The target is a PadR N-terminal domain-containing transcription regulator from a Thermoprotei archaeon.

Target sequence: MVAMVKPREMLRILVLSVIATGEAHGYEVRNRISQLTEEQVKLSPGILYPLLLILRREGLIEVVKEYKEGRRKKVYRLTLKGREYLTPRLPIVVRTLRRVADFLERVHELLEEGESAEAAYREILLHEREVLLDLKKRIERRIEAIDQLVSGEE

Starting minibinder sequence: NEEMDFLFAKLEALMYAPFNDENIERYRELAREMERFLREAGDGELSDEEREFVEEAIAYIEIAIEAYENGDQ

Here is the predicted structure of the unmutated complex.
């Protein structure tokens, strides 16, 4: 898979995902992102609007309505190409965010409980082990799928 | 269009760059490149949609430059 999780890519995925949940003006996209993050993420108009222009030029979103009285009042919709862009990338982004959140939660618990460094480190290693086992399971499923395709068995 | 792809890649890089004197000058340079691109394109070489994308990009750049000059003091 080509999808590498970079901060810029995560923002693109977030904006596209918000638009995927329903047609939206740029200001609605901004507001929905702010609401999702309990006001902790402020997406400036200076980033959002050129990003919308870039996504539109790439064919990932399209303008479905434009109000003549306001040049900034474009309503956006996800295109078929946008959906095809999101589909393989969303699971990767979700797994990455989940891993980071789990790690941060373990760090938070360590700091609150005052547990020994050894005990806390053990919990971090056990969490990493579970992540690796899940990855191994997914790899094995993919290999099995490939084996079935090349063997001609149905 | 390869030249448009290059211009928009520059825009994307700059939109994530820190707002400072150096990067604002790069915004000015990019706007000039986009304006030249529009001037040098003959009638019919660009679709209406392609022309609109570049014109909107120039408008955004001008707004960003003005915001920096008025608000980053």

All structures and affinities described here are computed predictions, not experimental measurements.

The first step, Phe53→Gln in the binder's third helix, lowers predicted affinity. The phenylalanine lies against the target's Leu53, Arg56 and Arg57, whereas the glutamine variant cannot be placed reliably on the target. A ring probably suits this patch because it can cover both a leucine and the aliphatic stems of arginines.

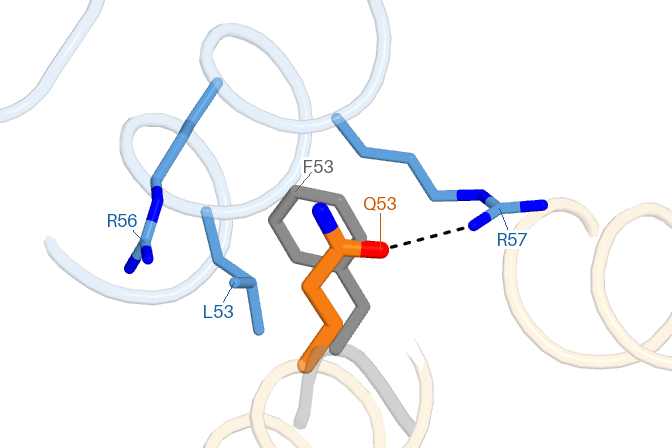
Phe53→Gln beside target Leu53, Arg56 and Arg57, with the old side chain in gray, the new one in orange and target residues in blue. Dashes in these pictures mark polar contacts in a single prediction; the description keeps to bonds found in a majority of the models.

Phe8→Met, in the binder's first helix, also gives lower predicted affinity. Phe8 rests on the target's Leu53 and Arg57, and with methionine the model finds no dependable binding arrangement. Flexible methionine, though hydrophobic, may be a poor substitute for a flat, rigid ring.

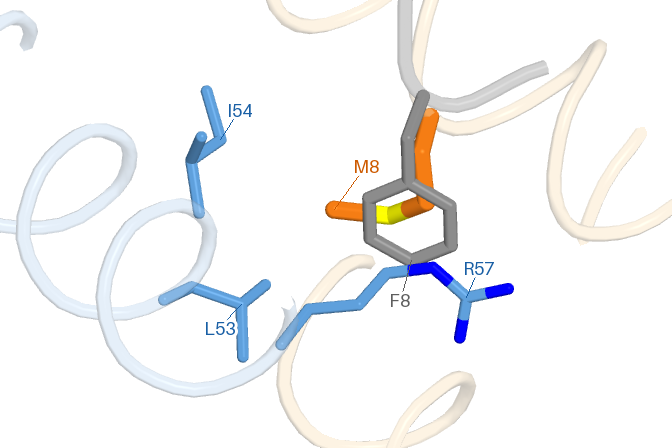
Phe8→Met, shown with target Leu53, Ile54 and Arg57.

With Ala57→Gly in the third helix, predicted affinity falls. The alanine only grazes the target's Leu53, yet the glycine variant has no well-defined placement. So light a contact hardly explains this, and the cause may instead be glycine's tendency to destabilize helices.

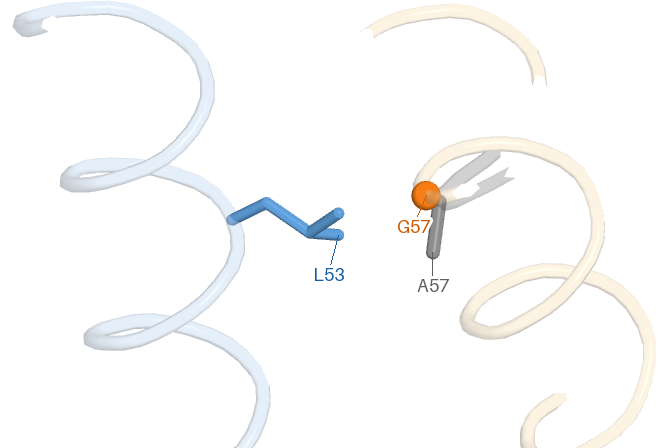
Ala57→Gly next to target Leu53.

The paired replacement Met15→Ile + Glu62→His raises predicted affinity. In the first helix, Met15 touches the target's Ile47, Pro50 and Leu51, and isoleucine keeps the latter two. Elsewhere, binder Leu11 gains contact with target Ile54, and binder Glu12 forms a salt bridge with target Arg12. Position 62, in the third helix, makes no lasting contact with either side chain. This step alone cannot divide the credit, and both replacements are carried forward.

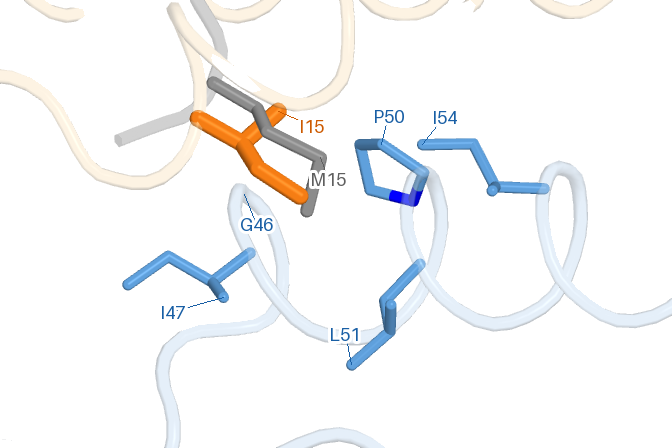
Met15→Ile among target Gly46, Ile47, Pro50, Leu51 and Ile54.

When Phe8→Met is made in this new background, predicted affinity is lower than for the best design so far. Methionine keeps the target's Arg57 but loses Leu53, and binder Leu11 parts from target Ile54. The ring therefore appears to support neighboring packing as well as its own.

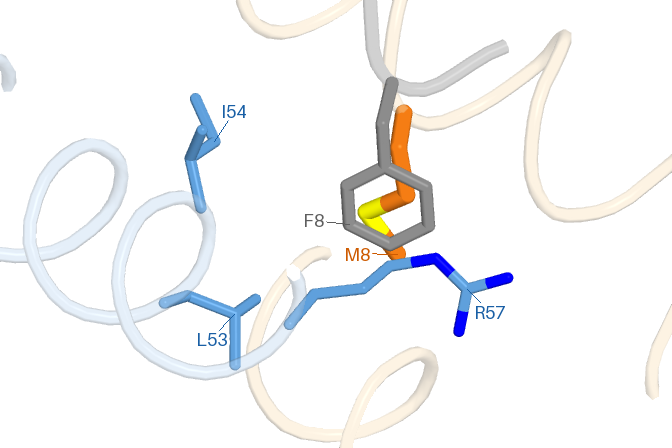
Phe8→Met with target Leu53, Ile54 and Arg57 nearby.

Glu12→Ala, in the first helix, reduces predicted affinity. The glutamate pairs with the target's Arg12 and lies against Ile54, while alanine merely brushes Ile54. Removing the charge also removes a possible repulsion from the target's Glu58, but this seems not to repay the lost salt bridge and packing.

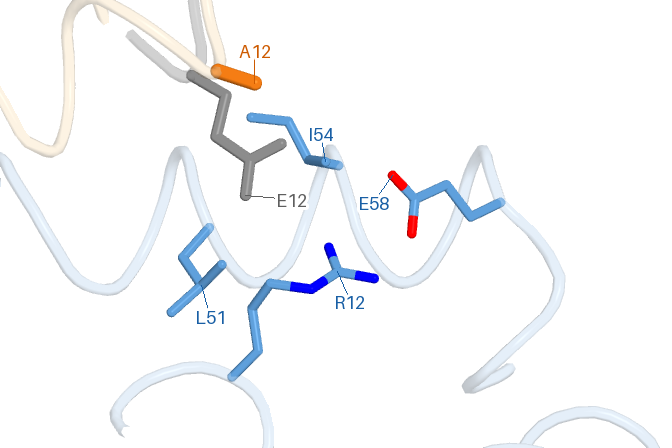
Glu12→Ala, shown with target Arg12, Leu51, Ile54 and Glu58.

For Ile15→Trp + Tyr16→Val, predicted affinity is lower. Tryptophan extends beyond the target's Pro50 and Leu51 to Arg8, Leu11, Ile47 and Ile54, and hydrogen-bonds to the Ile47 backbone. Valine touches target Pro7 in place of the tyrosine's partners, Arg8 and Leu11. The binder shifts, losing both its Leu11 contact with target Ile54 and its Glu12 salt bridge with target Arg12. Either replacement could be responsible, but a well-connected new side chain evidently does not guarantee a better interface.

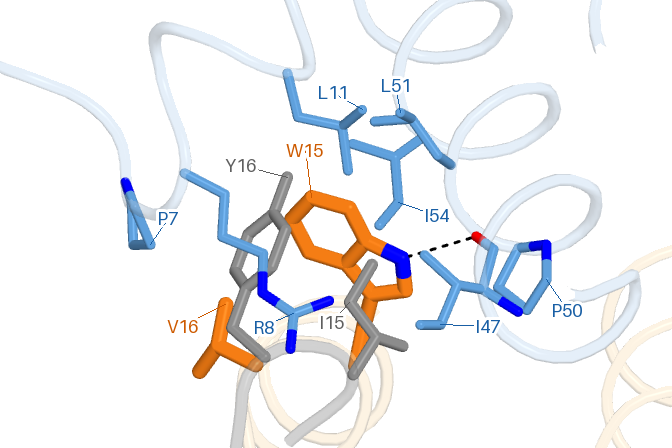
Ile15→Trp + Tyr16→Val against target Pro7, Arg8, Leu11, Ile47, Pro50, Leu51 and Ile54.

The reversion Ile15→Met lowers predicted affinity. Methionine regains the target's Ile47 while keeping Pro50 and Leu51, but binder Leu11 loses target Ile54. Because His62 remains in the binder, this step isolates a benefit of isoleucine, whose compact, branched shape may let the first helix sit more closely.

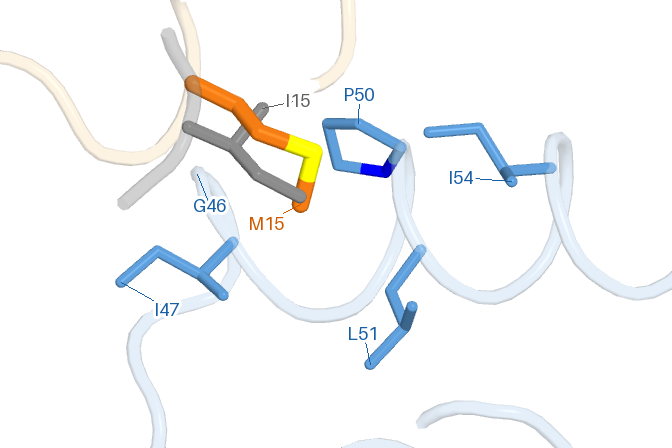
Ile15→Met among target Gly46, Ile47, Pro50, Leu51 and Ile54.

Tyr60→Leu, in the third helix, gives higher predicted affinity and joins the best design so far. Both side chains lie against the target's Tyr49, Pro50 and Leu53, so the contacts do not explain the gain. Leucine at least shows that this largely nonpolar patch can be covered without a ring or a hydroxyl.

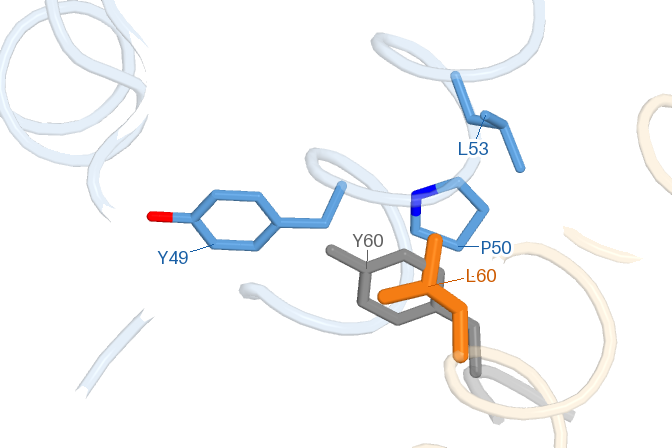
Tyr60→Leu facing target Tyr49, Pro50 and Leu53.

Introducing Phe53→Gln into the Leu60 design brings predicted affinity down. Glutamine still reaches the target's Leu53 and Arg57 but loses Arg56, which now forms a salt bridge with binder Glu52. That new pairing apparently cannot make up for the ring's broad nonpolar surface.

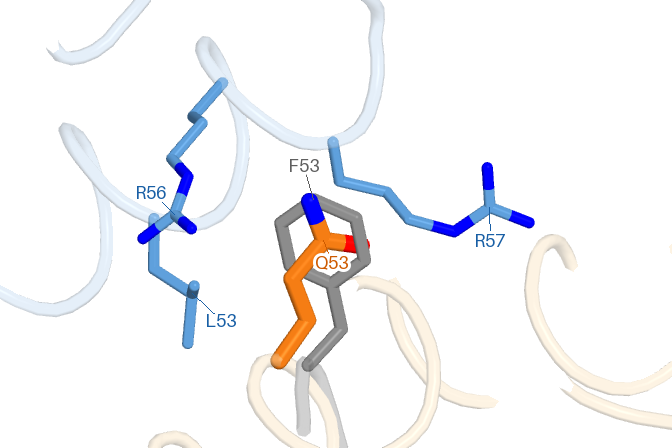
Phe53→Gln beside target Leu53, Arg56 and Arg57.

After Ala64→Asn, further along the third helix, predicted affinity is higher. Alanine has no persistent partner, whereas asparagine rests against the target's Gly46 and hydrogen-bonds to its backbone. Glycine leaves the main chain accessible, which plausibly suits a short polar amide. Asn64 is carried forward.

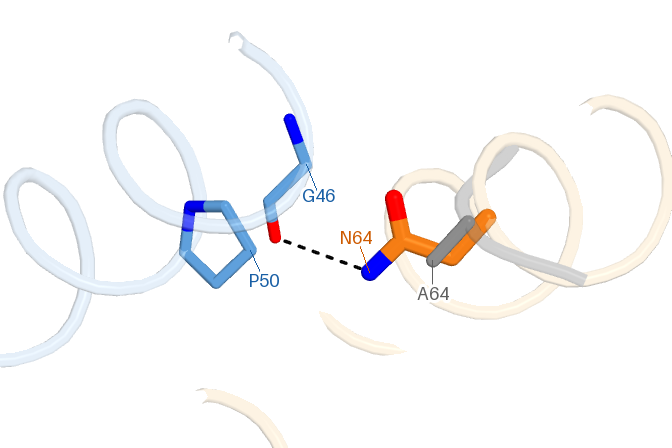
Ala64→Asn near target Gly46 and Pro50.

With Asn64 in place, Phe8→Met again yields lower predicted affinity. The ring's packing against the target's Leu53 and Arg57 gives way to glancing contacts with Ile54 and Arg57. Gains elsewhere do not seem to make this phenylalanine dispensable.

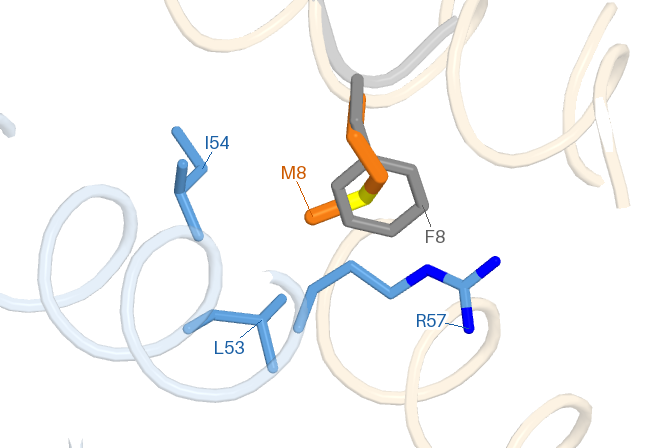
Phe8→Met, shown with target Leu53, Ile54 and Arg57.

The reversion Leu60→Tyr leaves predicted affinity essentially unchanged, and the best design so far keeps leucine. Either residue covers the target's Tyr49, Pro50 and Leu53. Leucine's earlier advantage does not reappear now that the binder carries Asn64, so the preference may depend on context and deserves caution.

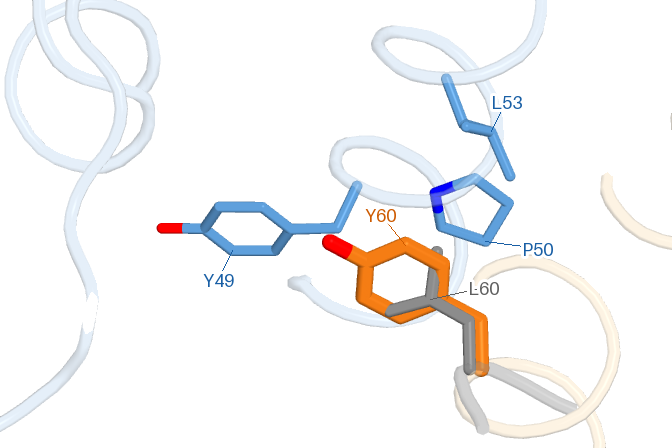
Leu60→Tyr facing target Tyr49, Pro50 and Leu53.

Glu12→Phe results in lower predicted affinity. The ring contacts the target's Arg8, Arg12, Leu51 and Ile54, but cannot form the salt bridge with Arg12. Since both a small and a large nonpolar residue do worse here, the negative charge is probably what matters.

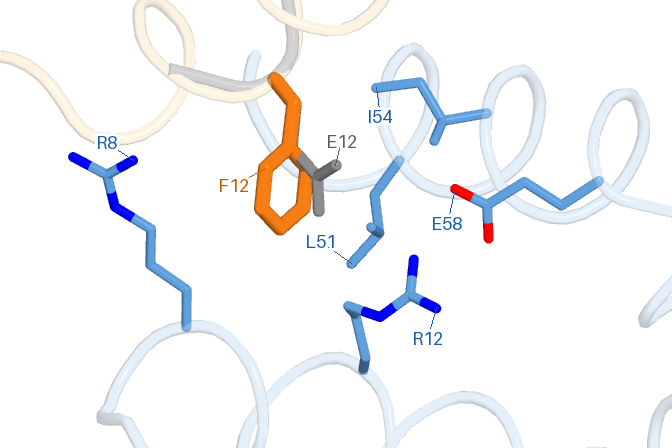
Glu12→Phe among target Arg8, Arg12, Leu51, Ile54 and Glu58.

Leu11→Lys, in the binder's first helix, makes predicted affinity far lower. Leucine sits against the target's Ile54, and the lysine variant has no trustworthy placement. A likely reason is the cost of burying a charge against a hydrophobic side chain, perhaps compounded by the target's nearby arginines.

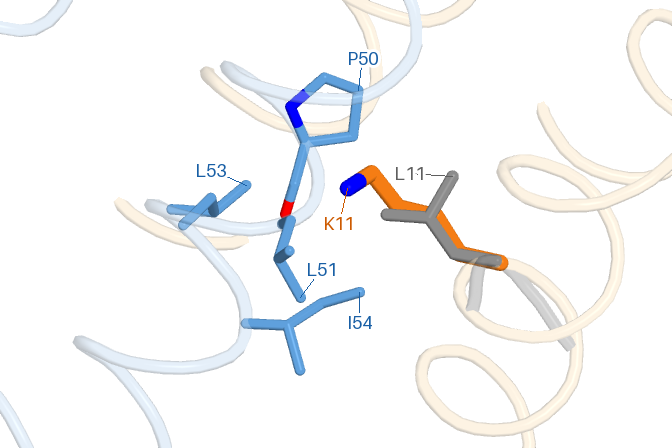
Leu11→Lys, laid onto the earlier design's pose, with target Pro50, Leu51, Leu53 and Ile54.

With Ile15→Arg, predicted affinity is likewise far lower. In the best design so far, isoleucine touches the target's Ile47, Pro50 and Leu51, while the arginine variant cannot be positioned with confidence. These nonpolar side chains offer no countercharge, which probably makes arginine costly to accommodate.

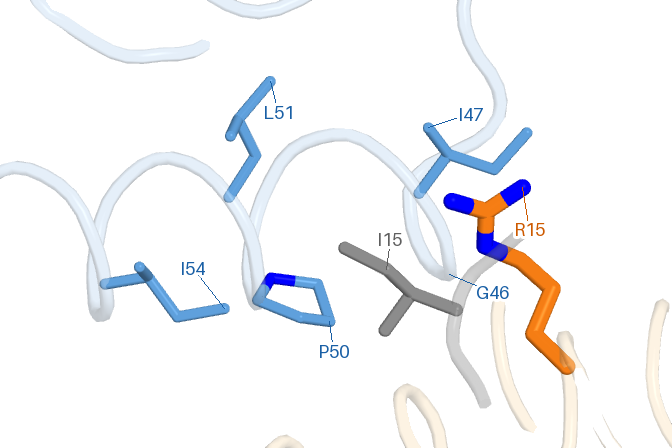
Ile15→Arg among target Gly46, Ile47, Pro50, Leu51 and Ile54.

The best design overall carries Met15→Ile + Tyr60→Leu + Glu62→His + Ala64→Asn. Its predicted affinity is far higher than that of the starting design, and its interface is modelled with confidence.

Final sequence: NEEMDFLFAKLEALIYAPFNDENIERYRELAREMERFLREAGDGELSDEEREFVEEAIALIHINIEAYENGDQ

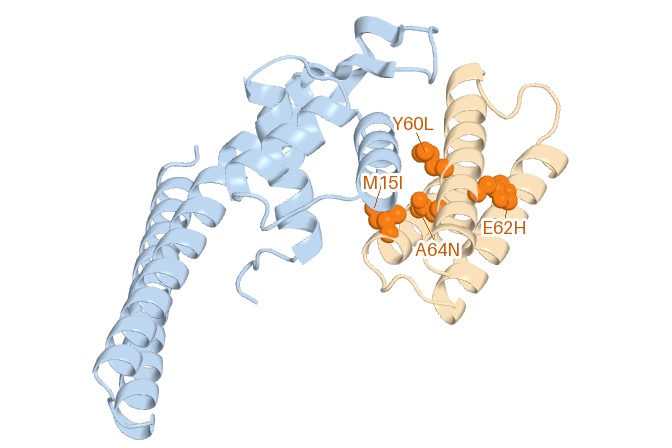
The whole final complex, with the target in pale blue, the binder in pale orange and the side chains that differ from the start as orange spheres.

The predictions favor a binder whose first and third helices cover the target's nonpolar surface from Ile47 to Ile54. Phenylalanines at binder positions 8 and 53 lie over target Leu53 and Arg57, leucine at 11 meets Ile54, and a compact, branched hydrophobe at 15 fits against Pro50 and Leu51. Position 60 accepts leucine or tyrosine, with leucine ahead in only one background, and alanine is preferred to glycine at 57.

Around this core, the predictions favor glutamate at binder position 12 for target Arg12, and asparagine at 64 for the backbone of target Gly46. The modelled interface also includes binder Met4 and Asp5 at target Arg57, binder Tyr16 at target Arg8 and Leu11, and binder Glu56 at target Arg56 and Lys74, although none of these is tested alone, nor is His62. The changes to avoid are, above all, a positive charge at binder position 11 or 15, followed by loss of either phenylalanine, loss of the charge at 12, and combinations that add contacts while shifting the binder away from existing ones.